Engineer: What is the target?

Analyst: A RelE/ParE family toxin from a type II toxin-antitoxin system of Meiothermus, possibly just one domain of it. The site spans a strand surface and adjoining loops and helices, mixing hydrophobic and charged side chains.

Engineer: The target sequence is MRIRIPPGVRQQIESAILSQPSADASHRLRRLLNRTFREIELFPESGRKHNRHREDMRVVLVGNYRLLYLVDVEADEVILVSFVFAGLPGDALD

The starting binder, a nanobody numbered sequentially rather than by an antibody scheme, is DVQLQASGGGSVQAGGSLRLSCVASQNDVFKFAAGWYRQVPGSQRERVALIVAEFEVYAGSVEGRFTISRDNAKNSIYLQMNNLKPEDSAVYYCRAFADGDYWGQGTQVTVSS

Here is the predicted structure of the unmutated complex.
């Protein structure tokens, strides 16, 4: 299943990488993201359900960040929804 | 039980405009993700537009011509369709990604050359 990254989510990812405390931390986050994207493309429904009442919304952790994504089986596509630090209270989409 | 009601379809000449509406029977149905899909008989349903969080996603064939919008106060989503082409003729379905997967019953759009 292909991954679609809306511009706003791309900006969230870039900002997260730029905010890392070192070049090594930035590289680690990039590697984790790349691995996570490959896993989502192969196994889109393997992520934890974001809310038990929203079957198509999935969450995975990427280091200290939550990656929220929508699985659209009808369109054969995964849409990234947000990429936010995992310690923040109240997810904007929950 | 959640029900979605699509309306606003009709017949129009190429180059014309239509605005589709979809109203939900309950609050918060369109809060997270909602979209418009279309189907020509005998073909698979295709996604035309999606609104999720603060982002809109369009099929390449409609980008720049169609605009999805949401009005949470009215429990509604809309599809503004400009510069319509004969290939836009289809049944248009609204969809909500909520506590379940909900679909409207469709509204016919017919664009004549």

Analyst: All structures and outcomes here are computed predictions, with no binding measured. Each variant is compared with its parent, the best design so far.

Engineer: In CDR3, binder Phe97 rests against target Asp56 and Leu70. Should F97K go into the affinity-maturation round?

Analyst: No; it is predicted to undermine binding severely, so the parent stays. The variant has no reliable docked position. Lysine probably suits the greasy surface of Leu70 poorly, despite the acid nearby.

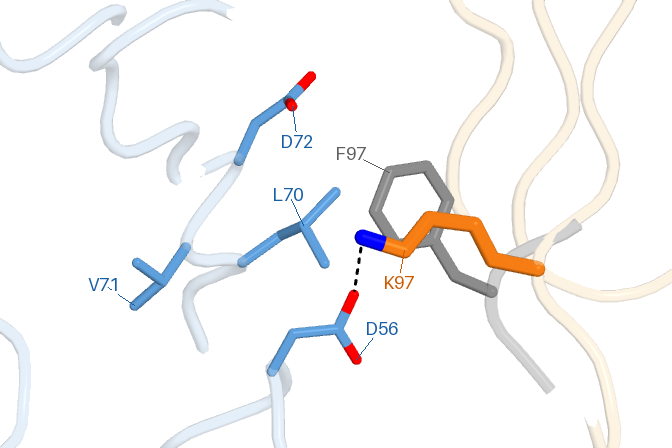
F97K near target Asp56, Leu70 and Asp72, with the old side chain gray, the new one orange and target residues blue. Dashes in these pictures mark polar contacts in a single prediction; the discussion ignores those that don't recur across predictions.

Engineer: Binder Asp101, also in CDR3, has no consistent target contact. True or false: D101S would favor predicted binding.

Analyst: True, and this variant becomes the parent. Ser101 only grazes target Asp56, so the benefit may come from removing a negative charge beside that acid.

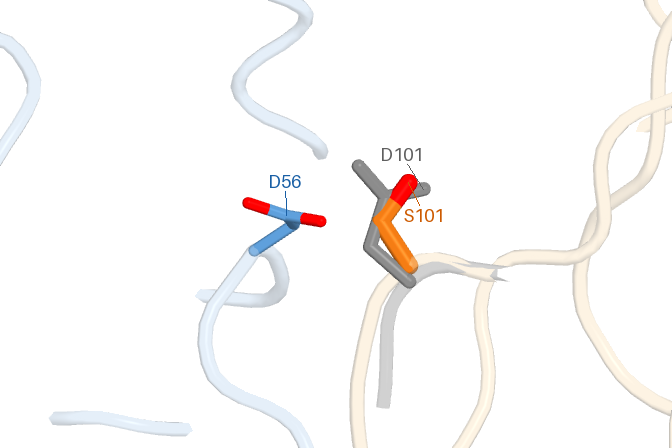
D101S beside target Asp56.

Engineer: Binder Leu50 in CDR2 meets target Ile79, and Ala98 in CDR3 skims target His53 and Arg54. Would L50Y with A98V tighten or loosen the modelled grip?

Analyst: Loosen it greatly; neither is kept. No dependable pose emerges. Both mutations add bulk, so crowding is plausible, but either could be responsible.

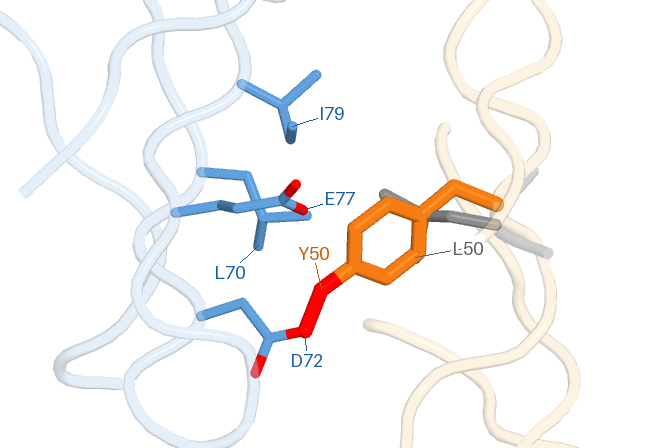
L50Y near target Leu70, Asp72, Glu77 and Ile79.

Engineer: Back to binder Phe97, against target Asp56 and Leu70. Is the F97M variant expected to keep, gain or lose binding?

Analyst: It is predicted to lose binding, and is dropped. Met97 retains Leu70 but not Asp56. Binder Arg45 also leaves target Glu74, and binder Leu50 leaves target Ile79. A flexible chain probably fills this space less well than the ring.

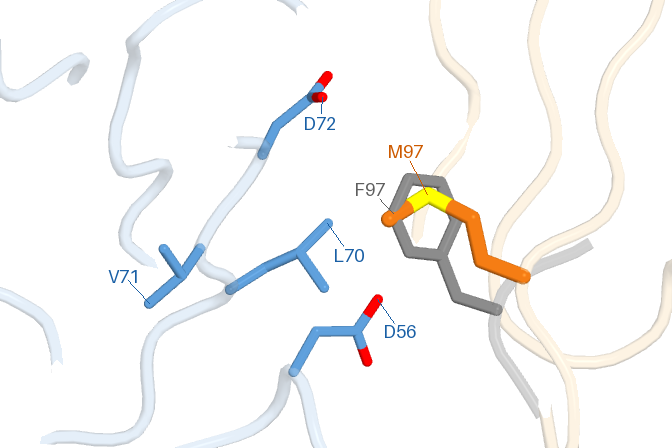
F97M near target Asp56, Leu70 and Asp72.

Engineer: Binder Val57 in CDR2 touches target Arg4. Asp99 in CDR3 lies against target His53, their backbones hydrogen-bonded. Would you expect V57I with D99S to help engagement?

Analyst: No, predicted engagement seems unaffected, so the parent stands. Ile57 additionally reaches target Ile79. Ser99 preserves both His53 interactions, which makes sense for the hydrogen bond, since it needs no particular side chain.

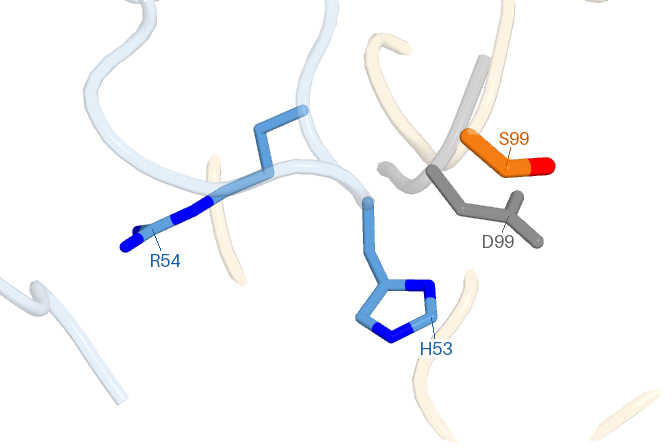
D99S beside target His53 and Arg54.

Engineer: Binder Phe32 in CDR1 leans on target Arg54, and Val52 in CDR2 on target Val81. Should F32Q with V52Y go forward for maturation?

Analyst: No; predicted binding suffers badly, and the complex has no trustworthy arrangement. Glutamine gives up hydrophobic surface, while tyrosine may overfill valine's space. This variant cannot separate those explanations.

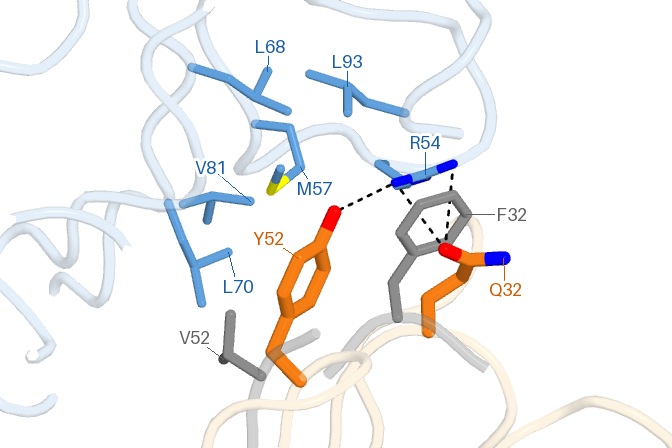
F32Q and V52Y near target Arg54, Met57, Leu70, Val81 and Leu93.

Engineer: Binder Phe55 in CDR2 covers target Pro6, Val9, Ile79 and Val81, while Gly100 in CDR3 brushes target His53. True or false: F55Y with G100K would favor predicted binding.

Analyst: True; both enter the parent. Tyr55 covers target Pro6, Gly8, Val9 and Val81. Lys100 lightly meets target Glu55, and binder Ser101 gains a hydrogen bond to target Asp56. Keeping a ring while adding positive charge near an acidic loop may help, though neither mutation earns the credit alone.

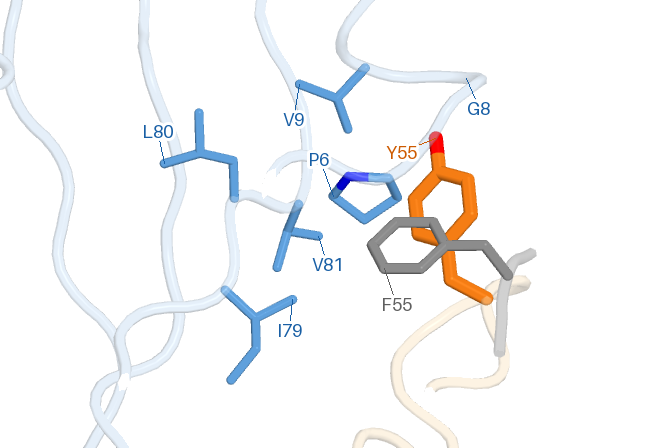
F55Y near target Pro6, Gly8, Val9, Ile79 and Val81.

Engineer: Binder Phe32 now contacts target Arg54, Met57, Val81 and Leu93. Would F32W tighten or loosen the modelled grip?

Analyst: Neither, likely, so it is not adopted. Trp32 keeps Arg54 and Leu93 but gives up Met57 and Val81. The larger ring seems to be accommodated without fitting any better.

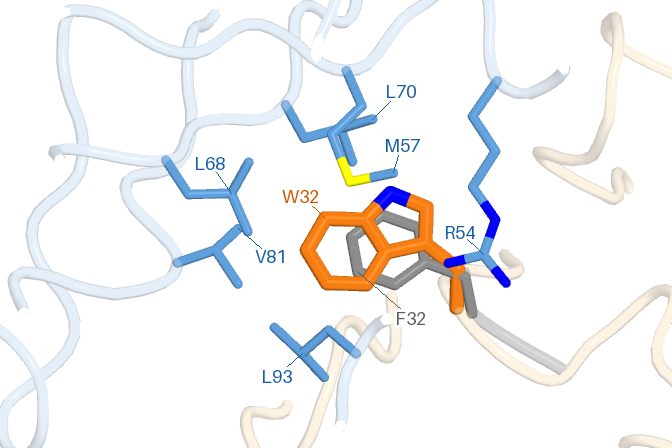
F32W near target Arg54, Met57, Val81 and Leu93.

Engineer: Binder Val52 now sits against target Leu70, and Phe97 against target Asp56 and Leu70. Is V52H with F97M expected to keep, gain or lose binding?

Analyst: A heavy loss is predicted, with no credible pose, and the parent stays. F97M was already unfavorable in an earlier parent. A polar histidine beside the same leucine may compound the damage.

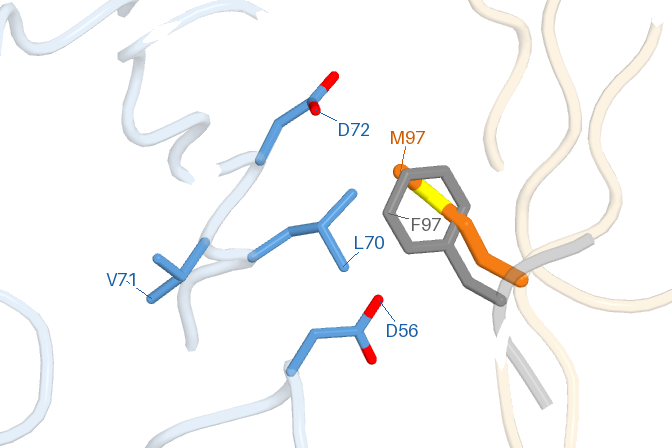
F97M near target Asp56, Leu70 and Asp72.

Engineer: Binder Ala98 skims target His53, Arg54 and Glu55. Asp99 rests on His53 and bonds backbone to backbone with His53 and Glu55. Would you expect A98T with D99L to help engagement?

Analyst: No, it should hinder engagement greatly in the prediction, and is discarded. Thr98 makes only glancing contacts, and Leu99 keeps His53 but loses the Glu55 bond. Binder Arg45 also loses its salt bridge to target Glu74. Branched side chains may disturb how these loops pair.

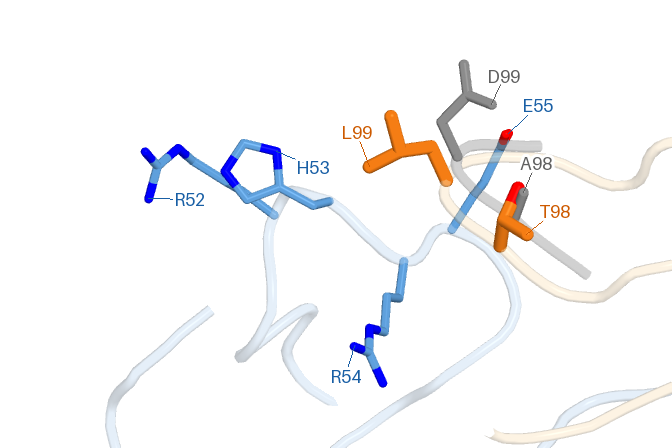
A98T and D99L beside target Arg52, His53, Arg54 and Glu55.

Engineer: Binder Phe32 touches target Arg54, Met57, Val81 and Leu93, and Phe97 touches target Asp56 and Leu70. Should F32P with F97L enter the maturation round?

Analyst: Optional; predicted binding seems unaffected, and the parent is retained. Pro32 meets target His53, Met57 and Leu93, while Leu97 keeps both of phenylalanine's partners. Contacts elsewhere come and go. In this combination, nonpolar side chains apparently suffice without being aromatic.

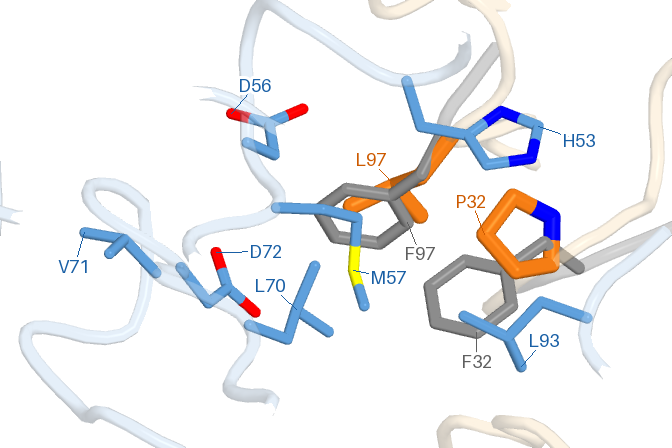
F32P and F97L near target His53, Asp56, Met57, Leu70 and Leu93.

Engineer: Binder Val52 adjoins target Leu70, and Asp99 pairs with the backbone of target His53 and Glu55. True or false: V52W with D99F would favor predicted binding.

Analyst: False; it would strongly disfavor it, and neither is kept. Trp52 reaches target Pro6, Ile79 and Val81 instead of Leu70, while Phe99 loses the backbone bonds and merely grazes the loop. The big rings may push the binder out of register.

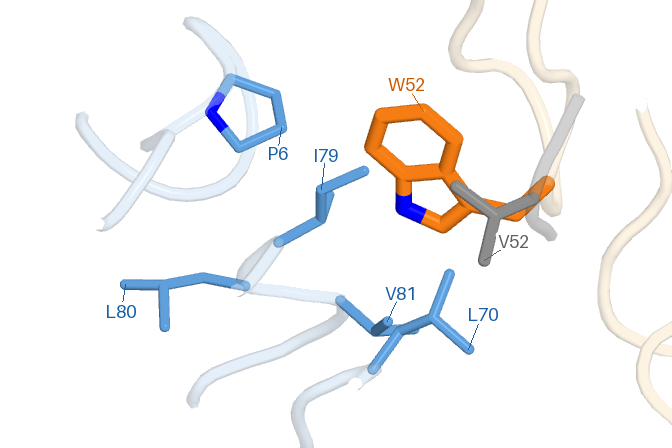
V52W near target Pro6, Leu70, Ile79 and Val81.

Engineer: Binder Phe97 lies on target Asp56 and Leu70, and Ala98 skims target His53 through Glu55. Would F97L with A98G tighten or loosen the modelled grip?

Analyst: Loosen it, so the parent stays. Leu97 meets target Leu70 and Asp72, and the Gly98 backbone bonds to Asp56, but binder Phe32 loses target Met57 and Val81. Since leucine was tolerated alongside F32P, glycine's flexibility is a suspect, though an unproven one.

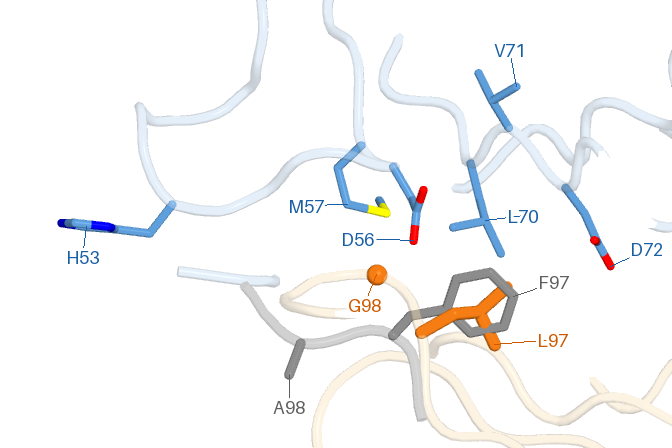
F97L and A98G near target His53, Asp56, Leu70 and Asp72.

Engineer: Binder Ala53 in CDR2 just reaches target Val81 and Leu93. Is A53I expected to keep, gain or lose binding?

Analyst: It is predicted to keep it, and is not carried forward. Ile53 settles against Val81, and binder Phe32 trades target Arg54 for His53. There seems to be room here, but filling it brings no clear benefit.

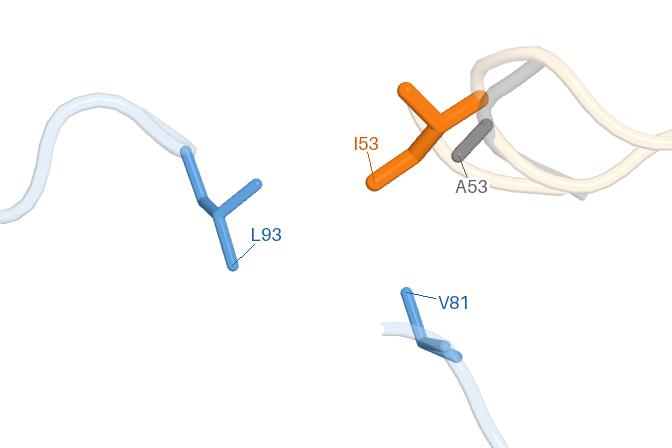
A53I near target Val81 and Leu93.

Engineer: Binder Phe30 in CDR1 has no lasting target contact, and Val57 touches target Arg4. Would you expect F30L with V57I to help engagement?

Analyst: Yes, it is predicted to help, and both join the parent. Leu30 stays off the target, while Ile57 adds target Ile79. The binder's Ala98 backbone bonds to target His53, and Lys100 closes on target Glu55. The added hydrophobic contact may contribute, but V57I gave no gain alongside D99S, so an indirect effect of F30L is also possible.

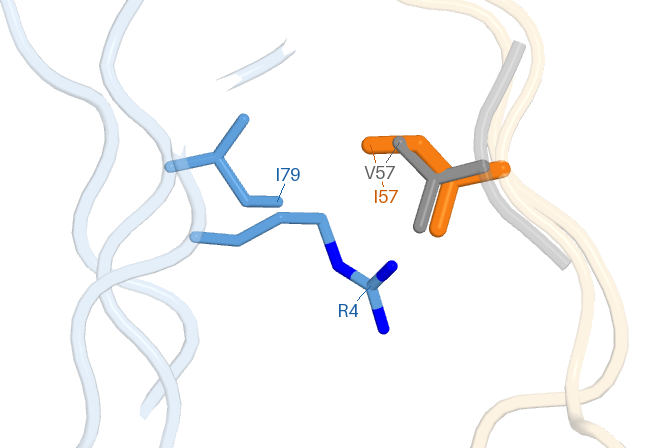
V57I near target Arg4 and Ile79.

Engineer: Binder Ala33 in CDR1 grazes target Leu70. Ser101 hydrogen-bonds to target Asp56 and, through its backbone, to target Glu55. Should A33M with S101K go into affinity maturation?

Analyst: No; it is predicted to undermine binding sharply. Met33 contacts target Met57 and Leu70. Lys101 lies against both acids and keeps the backbone bond, but the Asp56 hydrogen bond disappears, as does binder Lys100's contact with Glu55. Either long side chain may crowd the interface.

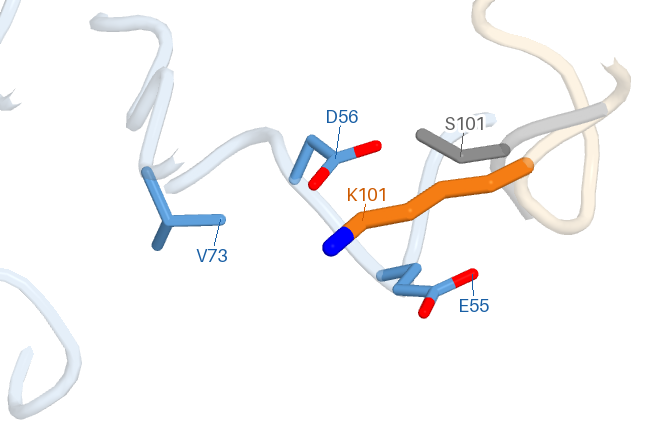
S101K near target Glu55, Asp56 and Val73.

Engineer: Binder Ala33 skims target Leu70, and Tyr55 covers target Pro6, Gly8 and Val9. True or false: A33V with Y55P would favor predicted binding.

Analyst: False; it would disfavor it, and the parent stands. Val33 still only skims Leu70, Pro55 meets just target Pro7, and binder Ser101 loses its bond to target Asp56. Losing the ring's coverage is a likely cause, though it is not isolated.

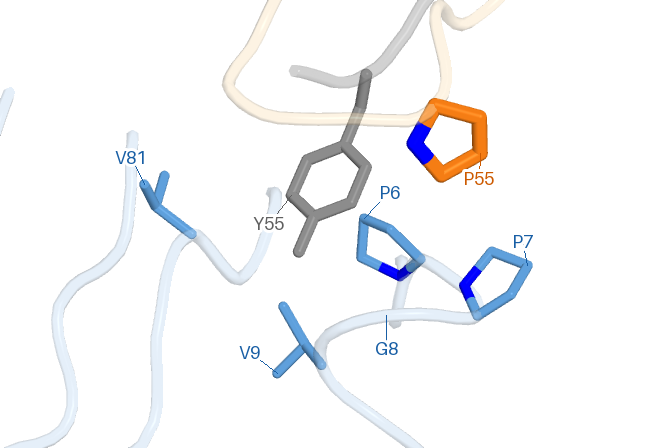
Y55P near target Pro6, Pro7, Gly8 and Val9.

Engineer: Binder Asp28 in CDR1 makes no regular target contact. Would D28G tighten or loosen the modelled grip?

Analyst: Loosen it, so it is rejected. Gly28 also stays clear of the target, leaving no direct explanation. Binder Ala98 loses its bond to target His53, and Lys100 leaves target Glu55, perhaps because a more flexible CDR1 shifts the neighboring loop.

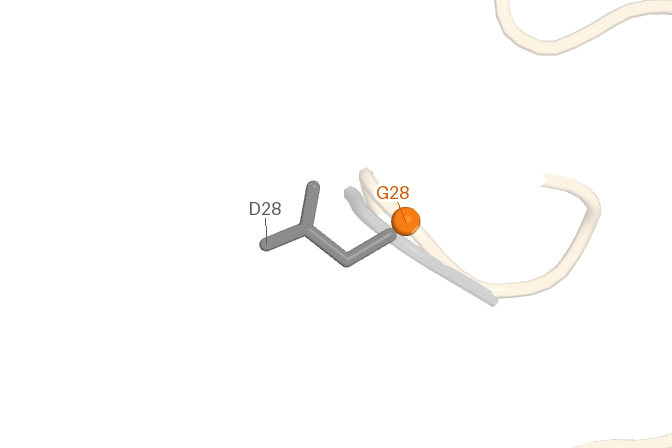
D28G, with no target residue close enough to be drawn.

Engineer: Which design comes out best overall?

Analyst: The one carrying F30L, F55Y, V57I, G100K and D101S. It is predicted to bind far better than the start, with moderate confidence in its interface. Its sequence is DVQLQASGGGSVQAGGSLRLSCVASQNDVLKFAAGWYRQVPGSQRERVALIVAEYEIYAGSVEGRFTISRDNAKNSIYLQMNNLKPEDSAVYYCRAFADKSYWGQGTQVTVSS

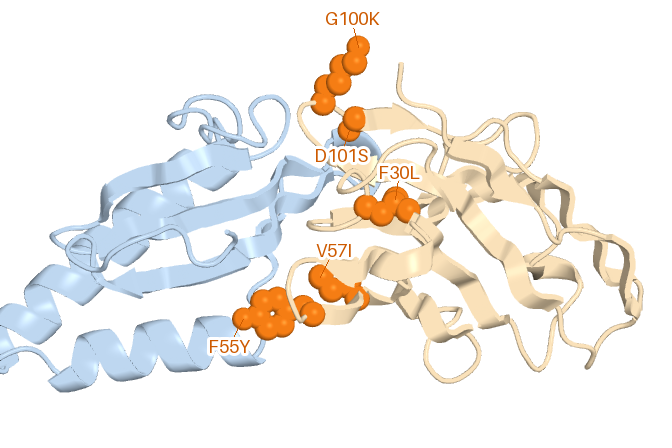
The final complex, with the target pale blue, the binder pale orange and side chains that differ from the start as orange spheres.

Engineer: So what does this target want from a binder?

Analyst: The predictions favor hydrophobic coverage alongside polar pairing. On the binder, that means an aromatic ring at 55 over target Pro6, Gly8 and Val9, an aliphatic side chain at 57 by target Arg4 and Ile79, and a nonpolar one at 32 by target Met57 and Leu93. Position 97 suits phenylalanine against target Leu70, with leucine tolerated in one pairing.

Binder residues 98 to 101 follow the target loop from His53 to Asp56, largely through backbone hydrogen bonds. The favored design has serine at 101 and lysine at 100, facing its acids. Binder Tyr37, Arg47 and Arg95 bond to target Asp72, and Trp103 rests on target Glu74, though no variant tests them.

The predictions argue against lysine or methionine at 97, aspartate at 101 and glycine at 28. Rings at 52, large hydrophobic residues at 99, replacements for Ala33 or Ala98, and Tyr50, Pro55 or Lys101 also fare poorly, but only in paired mutations, so their individual blame remains uncertain.